The target was a MarR family transcriptional regulator from Alphaproteobacteria: MKLDVWDQITALFYGIENQLTEELRRSSDLGLSEFRTLKHLSEQPDLELRMQELAEFLMLTQSSTTRVVERLEKRGFVFRDSCPSDKRGKYCVLNEHGKKYIEEAAPVFQDCLERVLKKTFEQKEAREAARALCVLTEA

The starting design was a 72-residue minibinder: MSRRQAEFLIDLANVFVKTSDSDDPDVQELAQLLAMLQEYRARGDPEKARRALRLVARKFGRLLEKVDRALQ

Predicted structure:
């Protein structure tokens, strides 16, 4: 397993994300990006972020981030707001319904993540990819 | 370079510790290194955080090799 270390790490990453997405959709009907958005907003002092900051956190394009936020708005978890004193952008704001939702959903997601990763570490190919990531990080 | 790669490694290592034998001294050491890394990141000390991350990577990699040997 030495031809394409990037392919090994990428396969590990997307394999885990696919399993998490399926588990999360079954338990909460949310995509992974929607969940990460709600969780991250709930950790902010004012329960809000600029759309640009959210895109940076999610590591998505502005347009992809907007689609995530639109889905969350449709579910009644967030809204977008423009601050009169900040003319450069819109904010994504977690409302009370969204805050209550993520507080209840976060432990379920954590259990899901642990199950997926435990099963992942039983696979030799996954351990090899994780080790490759360790080597790259160590350098 | 890749902040996503660092976060991915940290997530993997944390779950590995949580799902491993807590009496294993090597697992305990990895847990301590992860705690140090979290503290340095929270304090905004990027030089110490980078060093702690490399130590996490080294220890985690060795633990993954240990698992492979045990399963052969």
């Amino acid at each position: 397993m030495k031809l394409d270390v990037w392919d090994q790490i990428t396969a590990l990453f997307y394999g885990i994300e696919n399993q998490l997405t399926e588990e999360l959709r079954r338990s909460s009907d949310l995509g992974l990006s929607e969940f990460r958005t709600l969780k991250h907003l709930s950790e902010q002092p004012d329960l809000e972020l600029r759309m640009q900051e959210l895109a940076e956190f999610l590591m998505l394009t502005q347009s992809s981030t907007t689609r995530v936020v639109e889905r969350l708005e449709k579910r009644g978890f967030v809204f977008r707001d423009s601050c009169p004193s900040d003319k450069r952008g819109k904010y994504c704001v977690l409302n009370e319904h969204g805050k209550k939702y993520i507080e209840e959903a976060a432990p379920v997601f954590q259990d899901c993540l642990e199950r997926v990763l435990k099963k992942t570490f039983e696979q030799k190919e996954a351990r090899e990819a994780a080790r490759a990531l360790c080597v790259l990080t160590e350098a | 370079m890749s902040r996503r790669q660092a976060e991915f490694l940290i997530d993997l290592a944390n779950v590995f510790v949580k799902t491993s034998d807590s009496d294993d001294p090597d697992v305990q050491e990895l847990a301590q290194l992860l705690a140090m890394l979290q503290e340095y990141r929270a304090r905004g000390d990027p030089e110490k955080a980078r060093r702690a991350l490399r130590l996490v990577a080294r220890k985690f990699g060795r633990l993954l090799e240990k698992v492979d040997r045990a399963l052969q």

The site was largely helical. It had a hydrophobic stretch that included target Phe13, Ile16, Leu117, Phe121, Leu133 and Cys134, bordered by charged residues such as Glu114, Lys118, Arg127, Arg131 and Glu138. The binder met it with helices 1 and 3. Every structure and outcome below was predicted by computer, and none was measured. Mutations always refer to the binder, and each round was compared with the baseline, the best design up to that point.

## Round 1: positions 5 and 63

Gln5His with Leu63Ala left predicted affinity about level. In helix 1, binder Gln5 had grazed target Trp6 and Leu133, whereas histidine rested against Trp6. Position 63, in helix 3, made no lasting target contact as either residue, so neither position appeared to bear much load. The starting design remained the baseline.

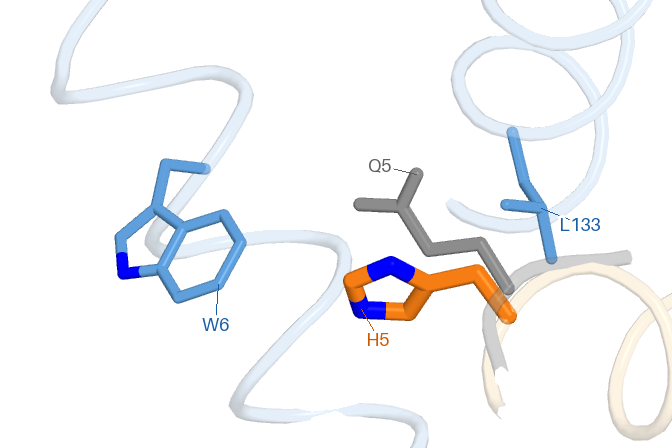
Gln5His near target Trp6 and Leu133, with the old side chain gray, the new one orange and target residues blue. These views use one predicted model apiece and draw its polar contacts as dashes; the description keeps to bonds found in a majority of the models.

## Round 2: positions 16 and 53

With Phe16Arg and Leu53Arg, predicted affinity fell sharply, and the pair was dropped. Binder Phe16 in helix 1 had leaned on target Phe121, and Leu53 in helix 3 on target Thr137. The variant could not be placed reliably. Burying a charge is costly, so either arginine could have been responsible.

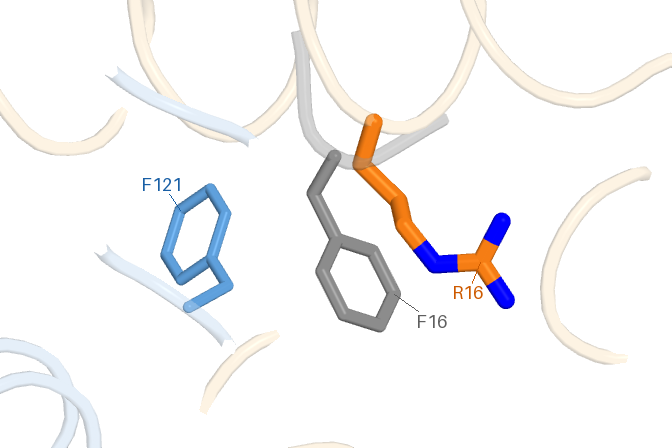
Phe16Arg beside target Phe121, overlaid on the baseline pose.

## Round 3: positions 18 and 60

Lys18Val plus Phe60Val ranked far worse and was discarded. Binder Lys18 in helix 1 had formed a salt bridge with target Glu114, while Phe60 in helix 3 lay against target Phe121 and Cys134. No dependable complex emerged. Valine offers neither lysine's charge nor phenylalanine's reach, and both losses may have mattered.

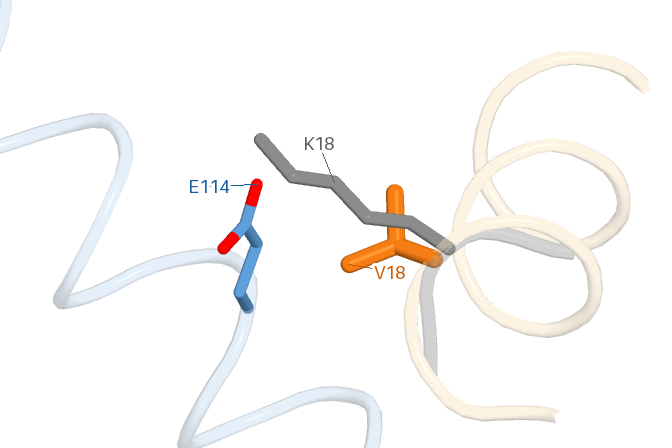
Lys18Val beside target Glu114, overlaid on the baseline pose.

## Round 4: positions 3 and 64

Arg3Phe and Leu64Glu came out behind in the prediction and were not kept. Phenylalanine gave helix 1 a new contact with target Phe13. In helix 3, binder Leu64 had nestled among target Phe121, Arg127, Ala130 and Arg131. Glutamate hydrogen-bonded to the Arg131 backbone but lost Arg127, and binder Glu65 lost its salt bridge to Arg131. Despite the nearby arginines, this spot seemed to prefer a nonpolar side chain.

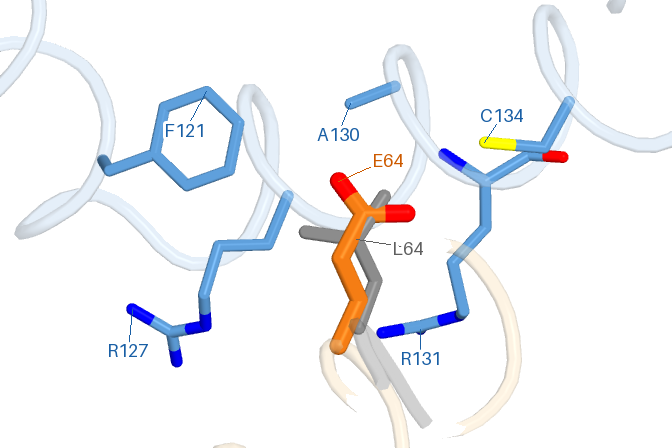
Leu64Glu among target Phe121, Arg127, Ala130, Arg131 and Cys134.

## Round 5: positions 12 and 58

Leu12Ala with Arg58Gln ranked about the same, so the baseline stood. Alanine in helix 1 still touched target Phe121, and glutamine in helix 3 stayed against target Glu138 without the salt bridge. Binder Phe16 and Leu64 lost Phe121, while Met1, Arg4 and Asp11 gained contacts elsewhere. These gains and losses may have canceled.

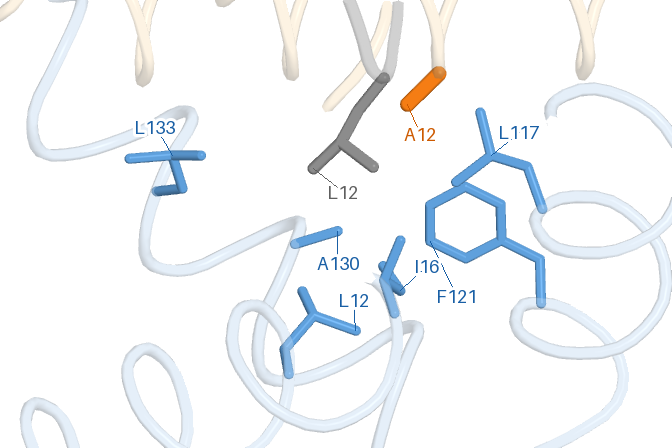
Leu12Ala among target Leu12, Ile16, Leu117, Phe121, Ala130 and Leu133.

## Round 6: positions 16 and 68

Predicted affinity was much lower for Phe16Trp with Asp68Ser, and neither was retained. Binder Asp68 in helix 3 had paired with both target Arg127 and Arg131, which neutral serine cannot do electrostatically. Tryptophan also added bulk where binder Phe16 had met target Phe121. With no trustworthy pose, the two effects could not be separated.

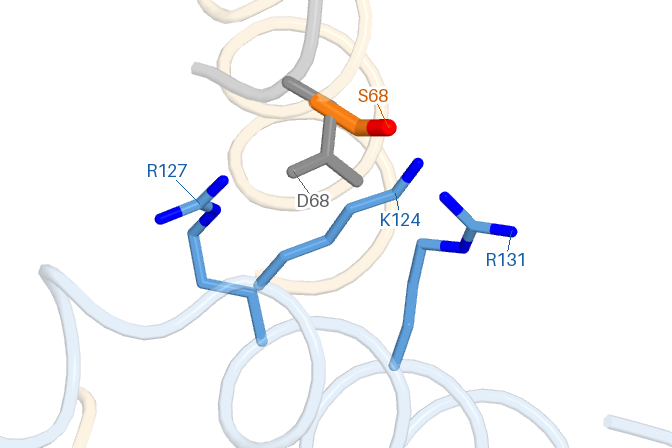
Asp68Ser near target Lys124, Arg127 and Arg131, overlaid on the baseline pose.

## Round 7: positions 12 and 58

Leu12Lys and Arg58His underperformed in silico and were set aside. The binder adopted a different pose. Its Lys12 left target Phe121 for Phe13 and a salt bridge with Glu17, while His58 traded the bridge to target Glu138 for a hydrogen bond to the Cys134 backbone. The lysine may have favored this shift because its charge suited the original hydrophobic surroundings poorly.

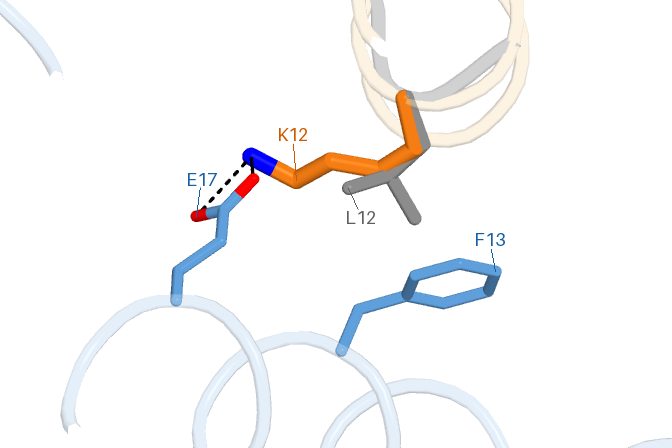
Leu12Lys with target Phe13 and Glu17, the old binder overlaid on the new pose.

## Round 8: positions 8 and 12

Phe8Met combined with Leu12Arg fell far behind in the prediction, leaving the baseline unchanged. In helix 1, binder Phe8 had covered target Leu12, Phe13, Ile16 and Leu133, and binder Leu12 had touched target Phe121. The variant's placement was uncertain. Removing a broad ring while adding a charge plausibly disrupted this greasy patch.

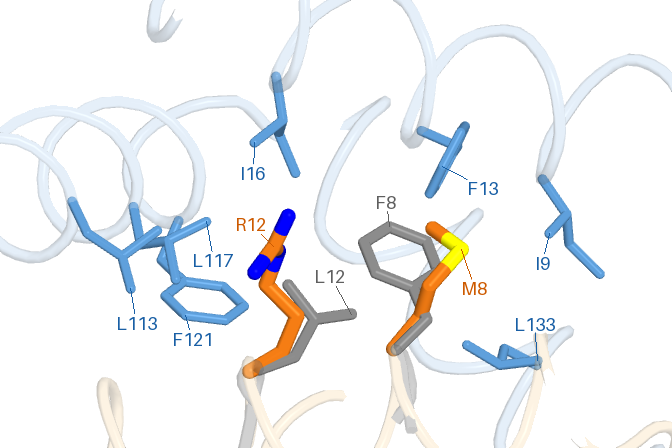
Phe8Met and Leu12Arg near target Phe13, Ile16, Leu117, Phe121 and Leu133, overlaid on the baseline pose.

## Round 9: positions 4 and 57

Arg4Glu and Ala57Thr sent predicted affinity down steeply and were dropped. Binder Arg4 in helix 1 had lain against target Met59, and Ala57 in helix 3 sat close to target Cys134, Thr137 and Glu138. No convincing pose was found. Branched threonine may have crowded that close approach, though the charge reversal could equally have been the cause.

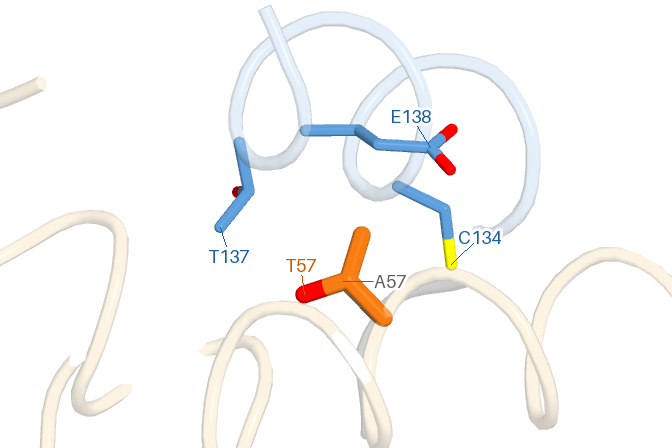
Ala57Thr beside target Cys134, Thr137 and Glu138.

## Round 10: positions 2 and 12

With Ser2Asn and Leu12Met, predicted affinity rose, and this became the baseline. Where leucine had reached only target Phe121, binder Met12 reached target Leu12, Leu117, Phe121 and Ala130. Its long, flexible, nonpolar chain probably filled the hollow better. Asn2, in the binder's opening loop, only brushed target Met59. Binder Arg3 gained target Phe57, Arg4 hydrogen-bonded to the target Leu58 backbone, and Leu9 gained target Cys134, although Phe8 lost target Leu133. Methionine looked the likelier contributor, but it was not tested alone.

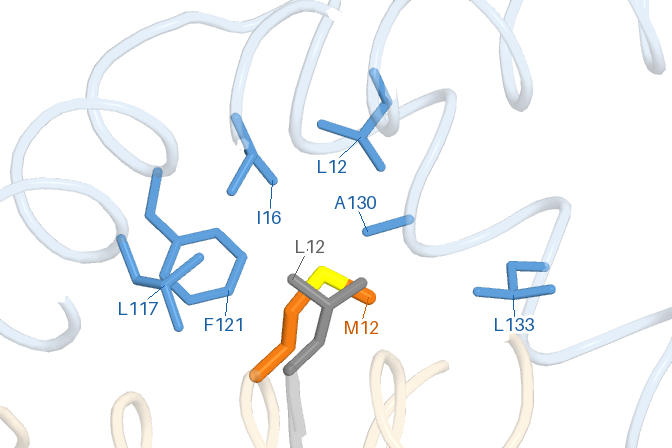
Leu12Met among target Leu12, Ile16, Leu117, Phe121, Ala130 and Leu133.

## Round 11: positions 4 and 64

Arg4Ser with Leu64Phe ranked far worse than the new baseline and was discarded. Binder Arg4 had bridged to target Glu17 and hydrogen-bonded to the backbone of target Phe57 and Leu58, though it sat near the like-charged target Arg36. Serine kept only target Met59, and binder Arg3 lost Phe57. Phe64 retained all of leucine's partners, so the contacts pointed toward position 4, without excluding a poor fit for the ring.

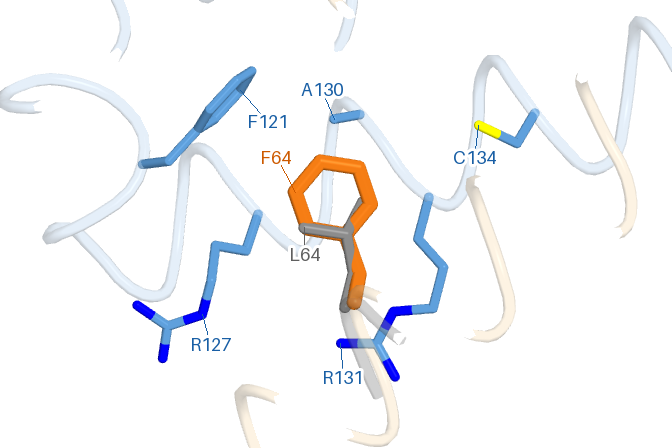
Leu64Phe among target Phe121, Arg127, Ala130, Arg131 and Cys134.

## Round 12: positions 3 and 16

Predicted affinity was lower with Arg3Lys and Phe16Tyr, so the baseline held. Binder Lys3 lost arginine's contact with target Phe57, while Tyr16 still met target Phe121. The lost contact or an awkwardly placed hydroxyl might have explained the drop from these conservative swaps.

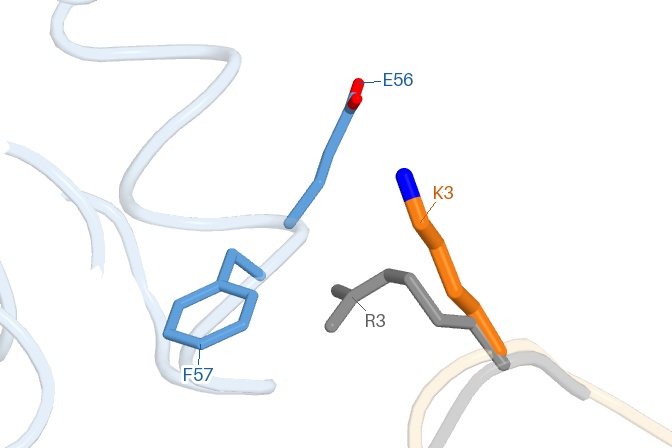
Arg3Lys near target Glu56 and Phe57.

## Round 13: positions 8 and 71

Phe8Lys and Leu71Gly underperformed in silico and were not carried forward. Binder Lys8 kept target Phe13 and bridged to Glu17, but gave up target Leu12 and Ile16. Binder Arg3 and Leu9 also lost contacts. Glycine removed a faint touch on target Arg127 and may have loosened the end of helix 3. The new salt bridge apparently could not offset these losses.

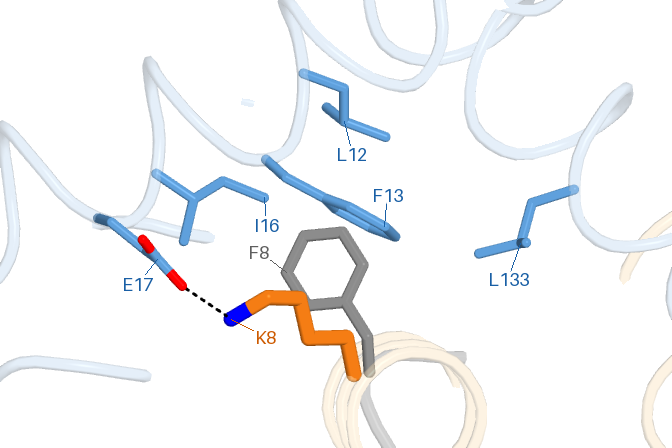
Phe8Lys among target Leu12, Phe13, Ile16, Glu17 and Leu133.

## Round 14: positions 58 and 65

Arg58Lys with Glu65Gln made no clear difference to predicted affinity, and the baseline stayed. Binder Lys58 remained against target Glu138 without a salt bridge, and Gln65 touched target Arg131 as glutamate had. As in round 5, the bridge from position 58 appeared dispensable.

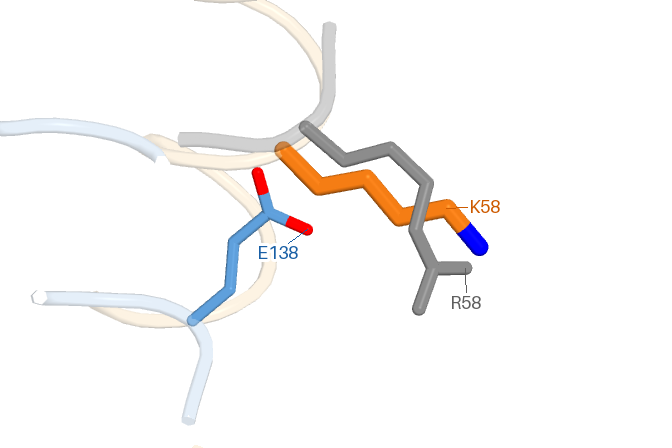
Arg58Lys beside target Glu138.

## Round 15: positions 4 and 19

Arg4Ile and Thr19Glu came out ahead in the prediction and were both carried forward. Binder Ile4 gave up arginine's salt bridge and backbone hydrogen bonds, but lay against target Arg36 and Met59 with no like-charge repulsion. Further along helix 1, Thr19 had scarcely reached target Lys118, whereas glutamate formed a salt bridge with it. Binder Phe8 gained target Leu20 and Val15 gained Lys118, while Val67 lost target Arg127. Both mutations offered a better charge match, and either could have driven the gain.

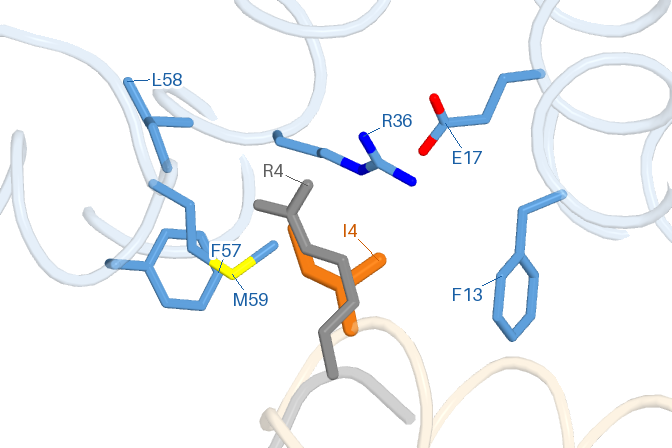
Arg4Ile among target Phe13, Glu17, Arg36, Phe57, Leu58 and Met59.

## Round 16: positions 3 and 11

Arg3Lys with Asp11Ala performed on a par with the baseline in silico and was not adopted. This time binder Lys3 kept target Phe57, hydrogen-bonded to His40 and bridged to Glu43. Ala11 in helix 1 touched target Leu113 just as aspartate had. The extra polar contacts brought no evident net gain. Lysine's acceptance here cast some suspicion on Tyr16 in round 12, although the baselines differed.

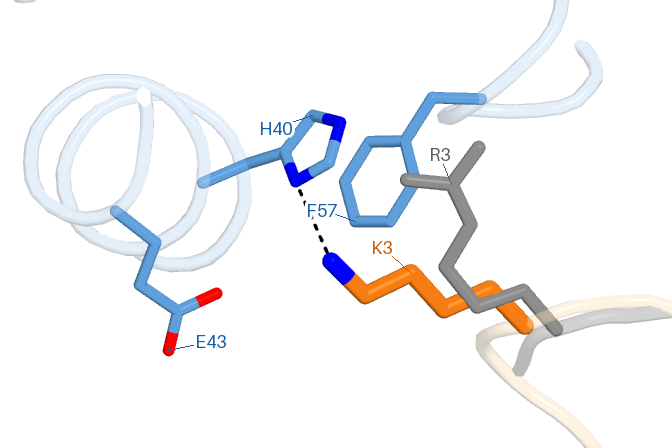
Arg3Lys with target His40, Glu43 and Phe57.

## Round 17: positions 2 and 12

Under Asn2Ser and Met12Leu, predicted affinity fell sharply, and the baseline was retained. These mutations reversed round 10. Binder Ser2 lost target Met59, and leucine kept target Leu117 and Phe121 but missed target Leu12 and Ala130. Binder Phe8 shifted from target Glu17 and Leu20 toward target Leu12 and Leu133. This supported the value of Asn2 and Met12 together, again without separating them.

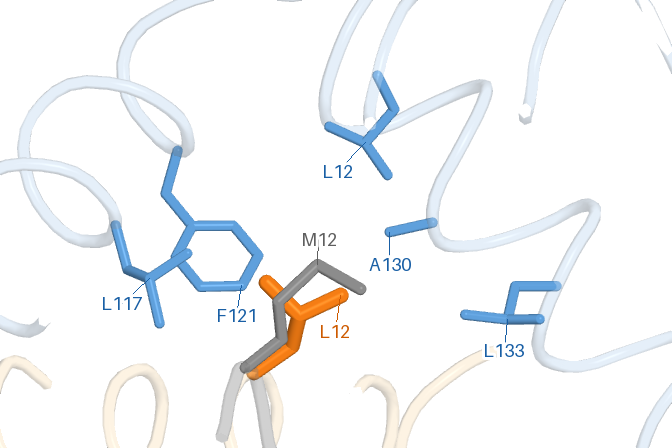
Met12Leu among target Leu12, Leu117, Phe121, Ala130 and Leu133.

## Round 18: positions 58 and 60

Arg58Ala plus Phe60Val ranked much worse and was dropped. Binder Ala58 still touched target Glu138, but Val60 kept only target Cys134 and lost Phe121. Binder Phe8 shifted again, and Met12 lost target Leu12. Since position 58 had accepted other residues and Phe60Val also featured in round 3, the missing ring was the stronger suspect.

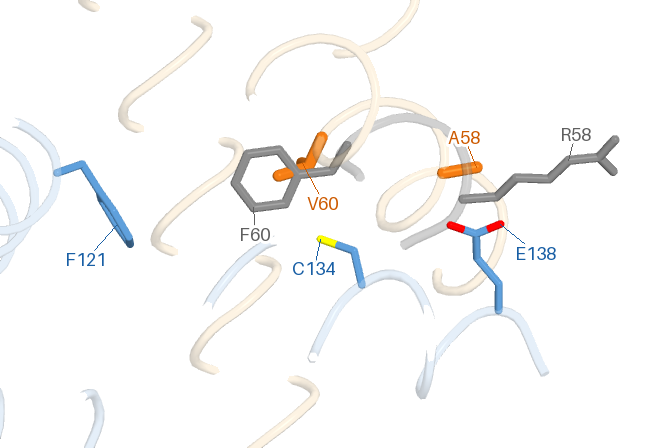
Phe60Val and Arg58Ala near target Phe121, Cys134 and Glu138.

## Round 19: positions 11 and 60

Asp11Phe and Phe60Trp underperformed badly in silico and were not kept. Both enlarged their contacts, with binder Phe11 adding target Leu117 and Trp60 adding target Ala130. However, binder Asn2, Arg3 and Gln5 lost target Met59, Phe57 and Phe13, respectively. The added bulk may have levered the start of helix 1 away from the target.

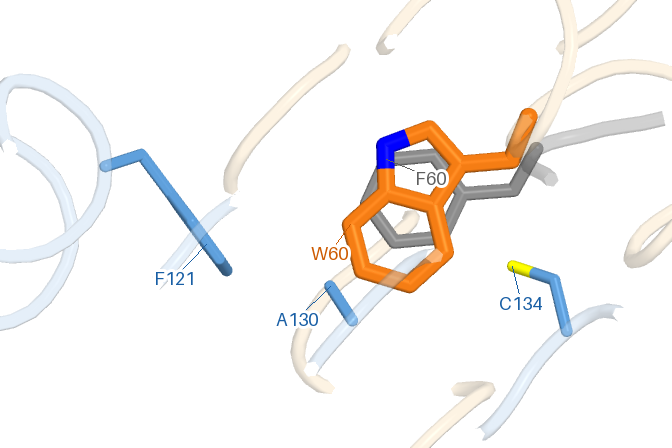
Phe60Trp among target Phe121, Ala130 and Cys134.

## What the predictions favored

The best design came from round 15 and carried Ser2Asn, Arg4Ile, Leu12Met and Thr19Glu. It ranked far better than the start, with a confidently predicted interface: MNRIQAEFLIDMANVFVKESDSDDPDVQELAQLLAMLQEYRARGDPEKARRALRLVARKFGRLLEKVDRALQ

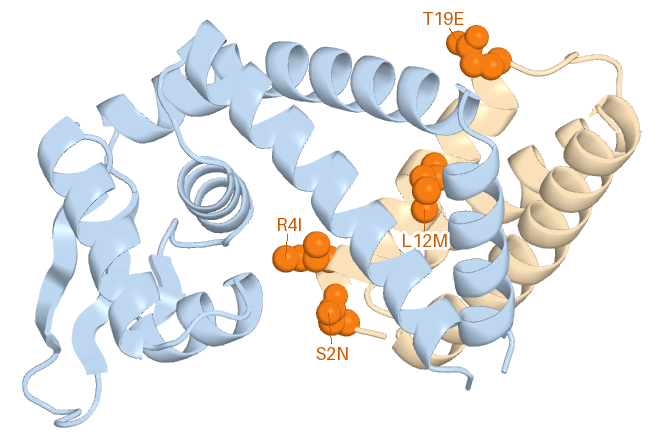
The final complex, with the target pale blue, the binder pale orange and side chains that differ from the start as orange spheres.

Mutations came in pairs, so single-position preferences remained inferences. The predictions favored a well-fitted hydrophobic center: binder Phe8 over target Phe13 and Ile16, Met12 reaching target Leu117, Phe121 and Ala130, and Phe60 against target Phe121 and Cys134. Small Ala57 and aliphatic Leu64 completed that surface on helix 3. Phenylalanine also remained the best choice tried at binder position 16, though its final contacts did not explain why.

Around the rim, the predictions favored nonpolar binder Ile4 beside target Arg36 and Met59, with Asn2 also on Met59. They also favored complementary charges, with binder Lys18 at target Glu114, Glu19 at target Lys118 and Asp68 at target Arg127. Binder positions 5, 58, 63 and 65 looked more forgiving. The changes to avoid, on these predictions, were charges at binder positions 8, 12, 16 and 64, a much smaller or larger residue at 60, and added bulk or salt bridges that came at the expense of the existing hydrophobic fit.